Minibinder mutations against a TIGR02757 family protein

The target was a TIGR02757 family protein from Bacteroidota.

Target sequence: MTNTDLKELLDALHDKYNSPDFIADDPISVPHRYTDRADREIAGFFSATIAWGNRKAIVRSGHRMMHFMDDAPADFVRNASQRELALLSSYVHRTFNGGDLRDFVLALRRMEERHGGIGNFFETRYEAAQSMPAVLADFRREFFAGEHAPRCEKHVSSVERGAACKRLCMYLRWMVRRDDRGVDFGLWRRIPMSALYLPLDVHVGETARALGLLGRRQNDWRAVEELTDALRAFDAEDPARYDFSLFGAGMDGYLRE

Starting binder: MSVREIRREARRLYRKYLRKFLRRYAAARAAGSAELKRHAVRDFLIEFLFAVYRLARRQGRLDLYAELISAGLKKFRKRLRRVRAQD

The two are predicted to dock like this:
Amino acid sequence: MTNTDLKELLDALHDKYNSPDFIADDPISVPHRYTDRADREIAGFFSATIAWGNRKAIVRSGHRMMHFMDDAPADFVRNASQRELALLSSYVHRTFNGGDLRDFVLALRRMEERHGGIGNFFETRYEAAQSMPAVLADFRREFFAGEHAPRCEKHVSSVERGAACKRLCMYLRWMVRRDDRGVDFGLWRRIPMSALYLPLDVHVGETARALGLLGRRQNDWRAVEELTDALRAFDAEDPARYDFSLFGAGMDGYLRE
Amino acid sequence: MSVREIRREARRLYRKYLRKFLRRYAAARAAGSAELKRHAVRDFLIEFLFAVYRLARRQGRLDLYAELISAGLKKFRKRLRRVRAQD
Repeated sequence: MTNTDLKELLDALHDKYNSPDFIADDPISVPHRYTDRADREIAGFFSATIAWGNRKAIVRSGHRMMHFMDDAPADFVRNASQRELALLSSYVHRTFNGGDLRDFVLALRRMEERHGGIGNFFETRYEAAQSMPAVLADFRREFFAGEHAPRCEKHVSSVERGAACKRLCMYLRWMVRRDDRGVDFGLWRRIPMSALYLPLDVHVGETARALGLLGRRQNDWRAVEELTDALRAFDAEDPARYDFSLFGAGMDGYLRE
Repeated sequence: MSVREIRREARRLYRKYLRKFLRRYAAARAAGSAELKRHAVRDFLIEFLFAVYRLARRQGRLDLYAELISAGLKKFRKRLRRVRAQD
């Protein structure tokens, strides 16, 4: 396939799947319930954190988690009492449990207190480092700097250990990307869209390899770099818009017989 | 399949998705919808390119993919210009 033909296909897929029509069945629907910036940042972070497995189950679990936080996630993070935190104990989504949820709420509270919130952390650290992998590594260190159960660390992937960090890359897409489509939020305006990396999972990886965008067989950070660099050739200013393309093609099974 | 048979099947796929495109575009014109016209073009590109990709992959001839779609896309662009001129 020529680069011109591939660009036309990727752009056509982007146009189809970057649409509010897909929000209800996507994890992004969870932060879409809110209008306040802090609620969107926090709801988005939790929704992205649990975004593995069956999509309908992810969406149900994300909305259920917001109910555990009284449908006011920012206020809950800032102000929940020890008694209210204890009520999280019955939450479960796959291996993410109520203890993990409690530790995450407390980590986000610490981010609020020490950094002015998760969004301000990402924006200020990106301005300083000019490197999204460096910021992701810095975020993980700071997020887990306080007291926590060691098991909760598995829920935030490590770019330093070579993980693809799909859920973090997806969260960054939601918070940073802006356009007129009404899907992504564009809340973090001090980070350019050109700094984003593609969320890479098994599904996106299969589609990317089929289209000749990815040669590496392992879905690790090196594969994320390879895929993102390939897509920067089609749009250097907004390569992550092609997440809609690759994800959408996988969702509708265009590679299946 | 031989190369000749693969090319014949790619031409059949082009005709299949062109017919779908023409129906969608006519309906979009009747509705007066620029958005539905764009969707008809978009859907042809997605459906045709992936159909030919699956053909080439199934036959172990991904080396032919660029050739197979190039002929169809060239014909489609010519037809699209004529269809738009009727607007």

All structures and outcomes here were computed predictions for the binding interface, not measurements.

Step 1 mutated the binder from I to K at position 46 and R to K at position 54, and ranked lower than the starting design, which remained the reference. I46 had rested against target A12, L13, K16 and Y254, whereas K46 met only target A210 in a different pose. K54 lost the hydrogen bond to the backbone of target Y254. A charge probably suited the largely nonpolar site of I46 poorly.

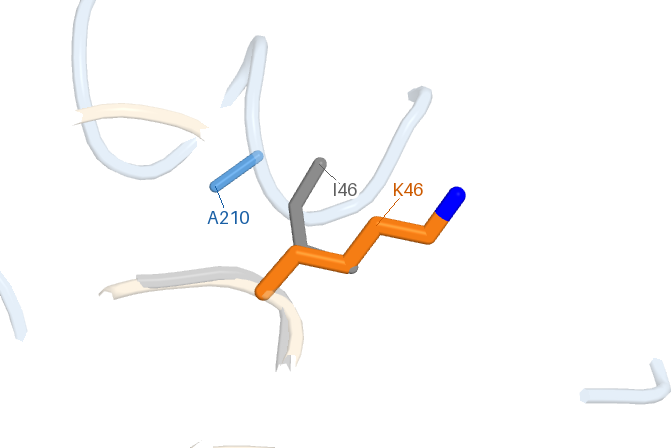
I to K at position 46 near target A210, with the old binder overlaid on the new pose, the old side chain gray, the new one orange and target residues blue. These views use one predicted model apiece and draw its polar contacts as dashes; the description keeps to bonds found in a majority of the models.

Step 2, L to Y at position 45 and I to V at position 69, ranked about level with the reference and was not kept. Y45 traded contact with target A12 for packing and a hydrogen bond with target E8. The shorter V69 still touched target D5 but no longer M1, so gains and losses may have cancelled.

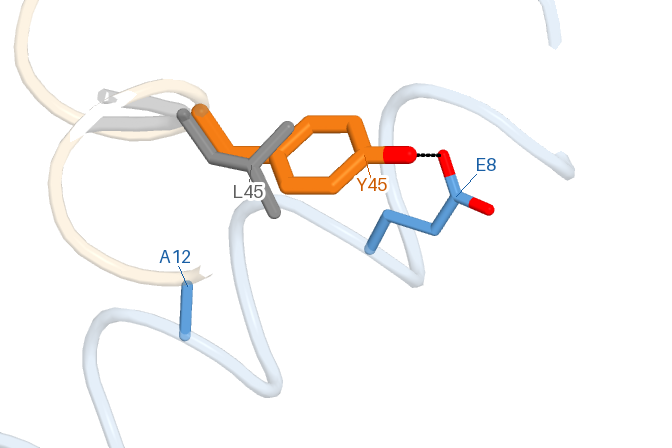
L to Y at position 45, with target E8 and A12.

Step 3, R to E at position 38 and R to L at position 57, was a predicted loss. The salt bridge from R38 to target D15 disappeared, as did the hydrogen bond from R57 to the backbone of target L255. Neither new side chain could replace these, and a new bridge from binder R54 to target E257 apparently did not compensate.

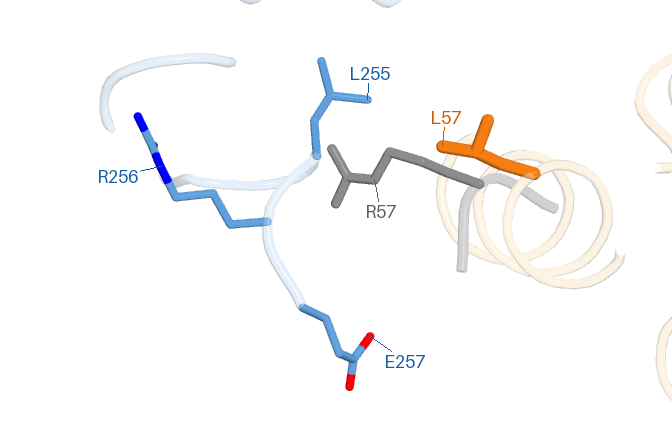
R to L at position 57, with target L255, R256 and E257.

Step 4, A to G at position 66 and L to E at position 68, gave a large predicted gain and became the reference. A66 had only grazed target M1, but G66 formed a backbone-to-backbone hydrogen bond with it, and binder S70 gained a hydrogen bond to target D5. Position 68 had no lasting target contact before or after. Removing the methyl group may have let helix 3 settle closer, though the two mutations were not tested separately.

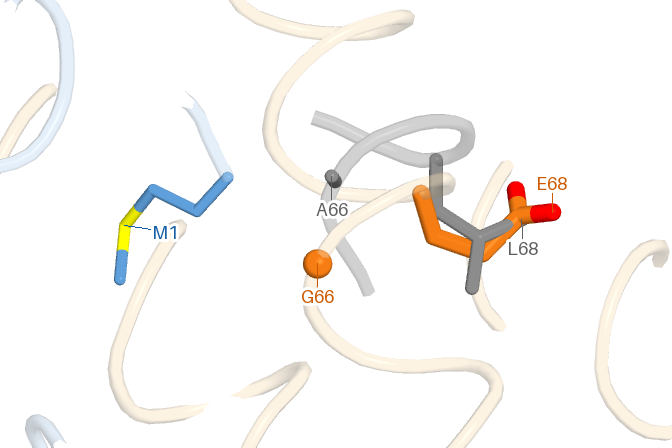
A to G at position 66 and L to E at position 68, with target M1.

In step 5, S to R at position 70 and R to E at position 82 made the design less likely to bind, by the model. R70 lay against target T2 instead of bonding to D5, and the bond from binder G66 to target M1 also went. Position 82 stayed out of the interface, suggesting that the bulk of R70 was the difficulty.

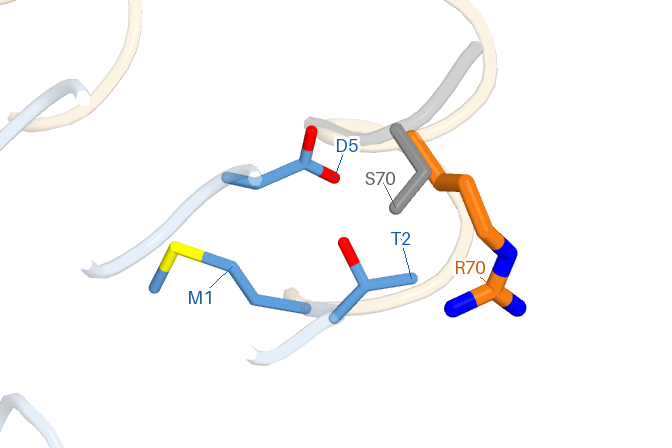
S to R at position 70, with target M1, T2 and D5.

Step 6, R to P at position 42 and L to M at position 45, ranked far lower. The pose shifted, leaving P42 against target A12 and L13 and moving position 45 from target A12 to L9. Target D15 lost its salt bridges to binder positions 38 and 42, although binder D43 gained one to target K16. Proline, which lacks a backbone NH, may have distorted helix 2.

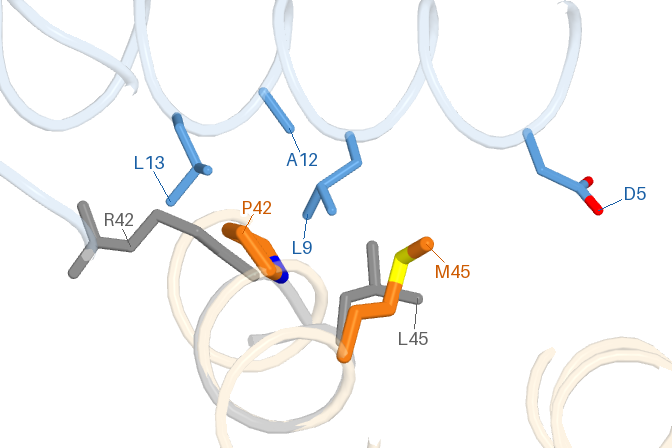
R to P at position 42 and L to M at position 45, with target D5, L9, A12 and L13 and the old binder overlaid on the new pose.

Step 7, R to D at position 54 and G to A at position 66, brought a large predicted loss. R54 had bonded to the backbone of target Y254, and G66 to that of target M1. The variant could not be placed reliably, so its contacts offered no explanation. Restoring the methyl group and putting an acid near target E257 could both have contributed.

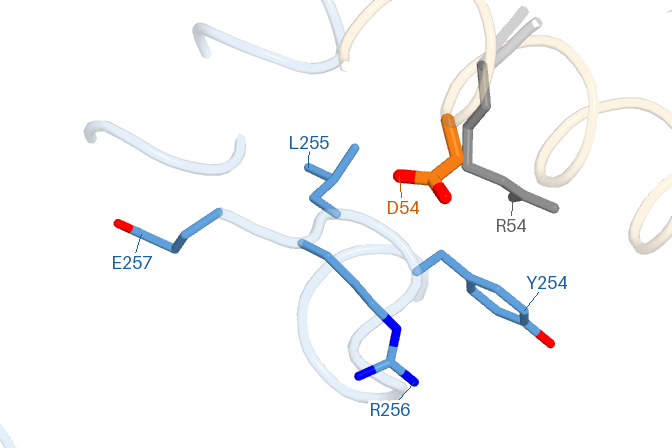
R to D at position 54, with target Y254, L255, R256 and E257.

Step 8, R to N at position 42 and L to K at position 45, ranked higher, and both mutations entered the reference. N42 stayed against target A12 and replaced the salt bridge to target D15 with a hydrogen bond. K45 also kept its contact with target A12 while adding a salt bridge to target E8, and binder D43 paired with target K16. Better charge matching along this target helix plausibly outweighed the lost contact between binder F50 and target L13.

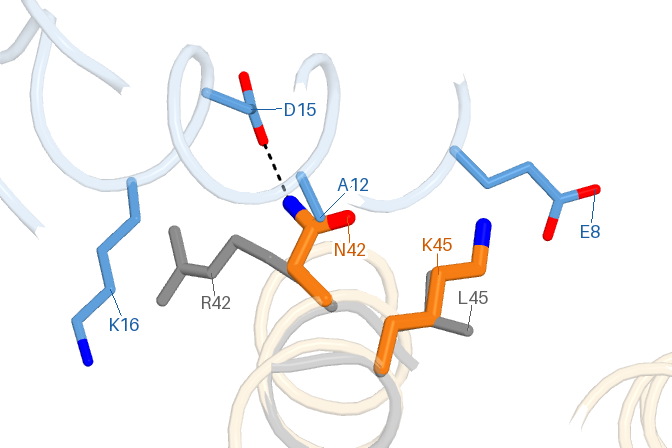
R to N at position 42 and L to K at position 45, with target E8, A12, D15 and K16.

After step 9, F to I at position 50 and R to D at position 77, the design was far less likely to bind, by the model. F50 had nestled among target L9, L211, A249, Y254 and L255, and R77 had bridged target D5 and E8. No dependable pose emerged, but isoleucine may have underfilled the pocket while aspartate repelled the acids.

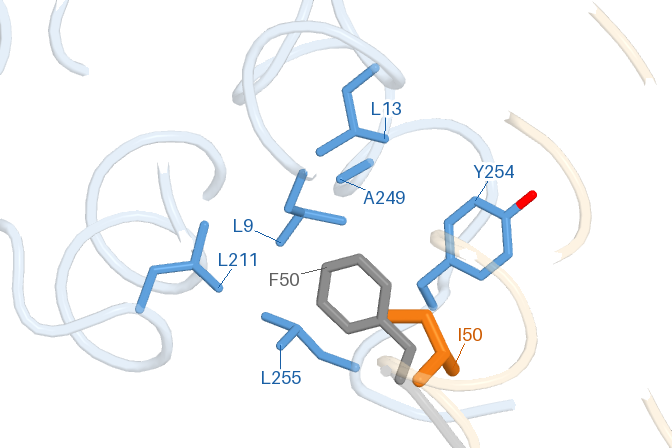
F to I at position 50, overlaid on the earlier pose, with target L9, L13, L211, A249, Y254 and L255.

Step 10, S to T at position 70 and L to K at position 73, ranked far below the reference. T70 lost the hydrogen bond to target D5. K73 formed salt bridges with target D5 and E8, but binder K45 let go of target E8 and A12. The new lysine may have competed for acids that already had partners.

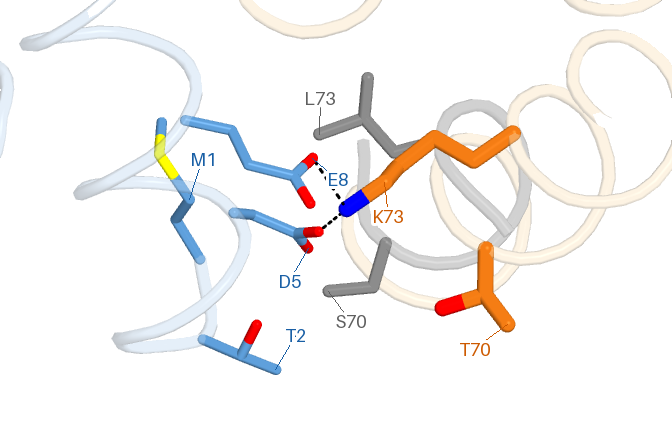
S to T at position 70 and L to K at position 73, with target M1, T2, D5 and E8.

Step 11, R to I at position 38 and F to Y at position 50, was a large predicted loss. I38 could not keep the salt bridge to target D15. Y50 hydrogen-bonded to target Y17 but retained only A249 among its former target neighbors. Satisfying the hydroxyl may have drawn the ring out of its nonpolar seat.

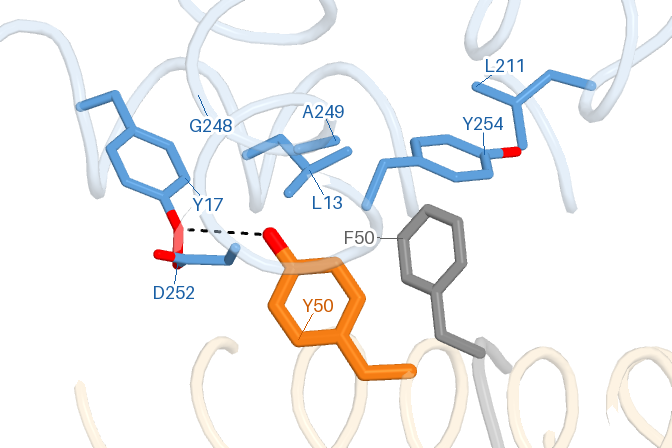
F to Y at position 50, with target residues including Y17, L211, A249 and Y254.

Step 12, R to V at position 57 and G to R at position 66, ranked lower. V57 gave up the hydrogen bond to the backbone of target L255. R66 leaned on target M1 and kept the backbone bond to it, so that bond did not require glycine. The contacts therefore hinted at position 57, without isolating it.

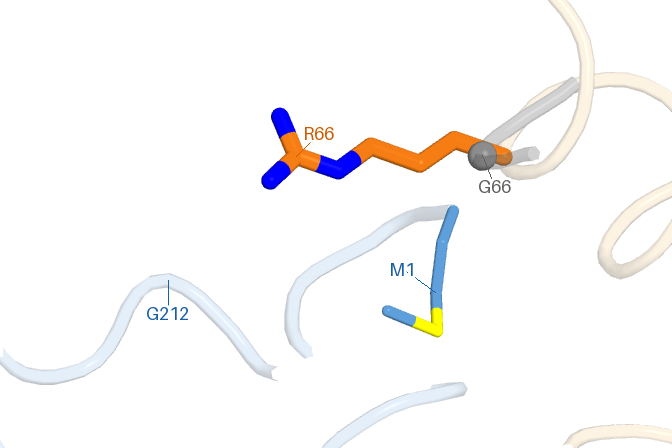
G to R at position 66, with target M1 and G212.

Step 13, L to M at position 49 and R to K at position 54, left the ranking essentially unchanged, and the reference stood. M49 kept contact with target M1 and L9 and also reached D5. K54 still bonded to the target backbone, at Y254 and R256, while binder R57 gained a salt bridge to target E257. Both replacements seemed to preserve the relevant chemistry.

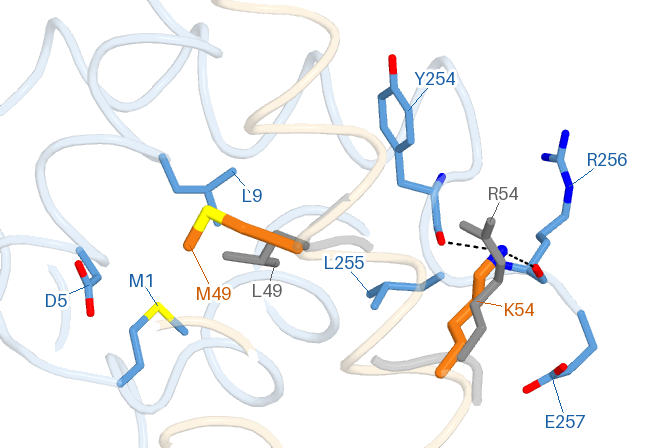
L to M at position 49 and R to K at position 54, with target M1, D5, L9 and Y254 through E257.

Step 14, I to M at position 46 and R to K at position 77, made binding far less likely, by the model. I46 had fitted among target A12, L13, K16 and Y254, and R77 had paired with target D5 and E8. The new pose was too uncertain to explain the result. Since hydrophobicity and charge were preserved, side-chain shape may have mattered at one or both sites.

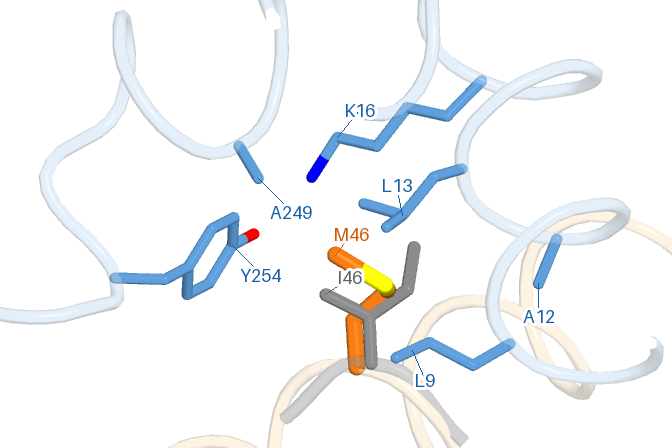
I to M at position 46, overlaid on the earlier pose, with target L9, A12, L13, K16, A249 and Y254.

Step 15, R to K at position 54 and R to F at position 57, produced a predicted loss. K54 made the same backbone bonds as in step 13, but F57 lost the bond to target L255, making it the likelier cause. Binder E35 also came near the like-charged target D21, and binder F50 slipped off target L9.

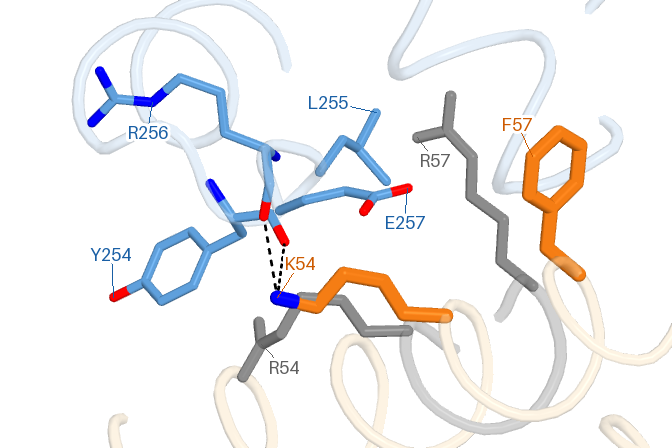
R to K at position 54 and R to F at position 57, with target Y254, L255, R256 and E257.

Step 16, K to L at position 45 and L to F at position 49, was a predicted gain and became the reference. The restored L45 lay against target E8 and A12 without the salt bridge, and the bridge from binder D43 to target K16 also went. F49 kept target M1 and L9 and extended to L211. Fuller nonpolar packing by the ring may have more than repaid the lost charge pairs.

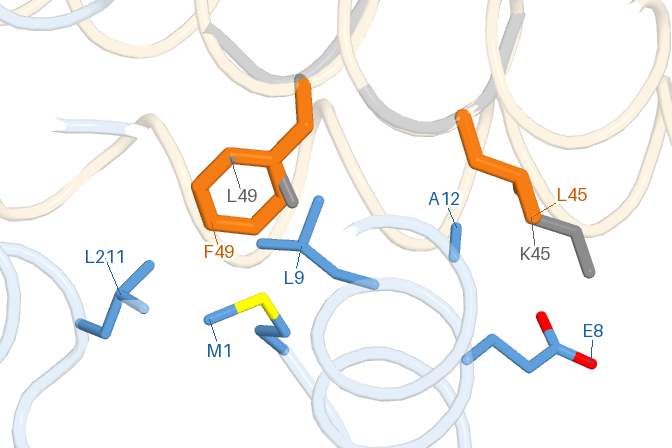
K to L at position 45 and L to F at position 49, with target M1, E8, L9, A12 and L211.

The step 16 design was the best overall and ranked far higher than the start, with a confidently predicted interface. It carried R to N at position 42, L to F at position 49, A to G at position 66 and L to E at position 68.

Final binder: MSVREIRREARRLYRKYLRKFLRRYAAARAAGSAELKRHAVNDFLIEFFFAVYRLARRQGRLDLYGEEISAGLKKFRKRLRRVRAQD

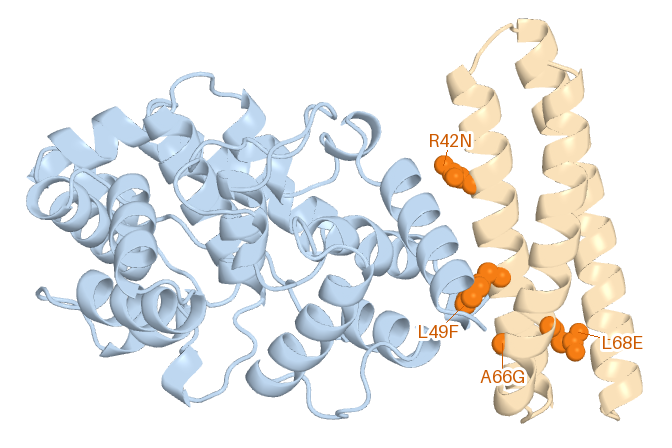
The whole final complex, with the target pale blue, the binder pale orange and side chains that differ from the start as orange spheres.

The predictions favored a nonpolar core on binder helix 2, with branched I46 and aromatic F49, F50 and Y53 covering the target surface around L9, A12, L211, Y254 and L255. Around it they favored hydrogen-bond donors and positive charges: binder R38 and N42 facing target D15, R77 facing target D5 and E8, and R57 with R or K at position 54 reaching the target's C-terminal backbone. On helix 3, small G66 and S70 suited target M1 and D5, alongside an uncharged binder L73. Position 45 was more permissive, accepting L, K or Y.

Because mutations came in pairs, individual blame remained an inference. With that caution, the predictions favored avoiding proline within helix 2, larger side chains at position 70, lysine at 73, acids at 38, 54 or 77, nonpolar residues at 57, and even conservative replacements of binder I46, F50 and R77.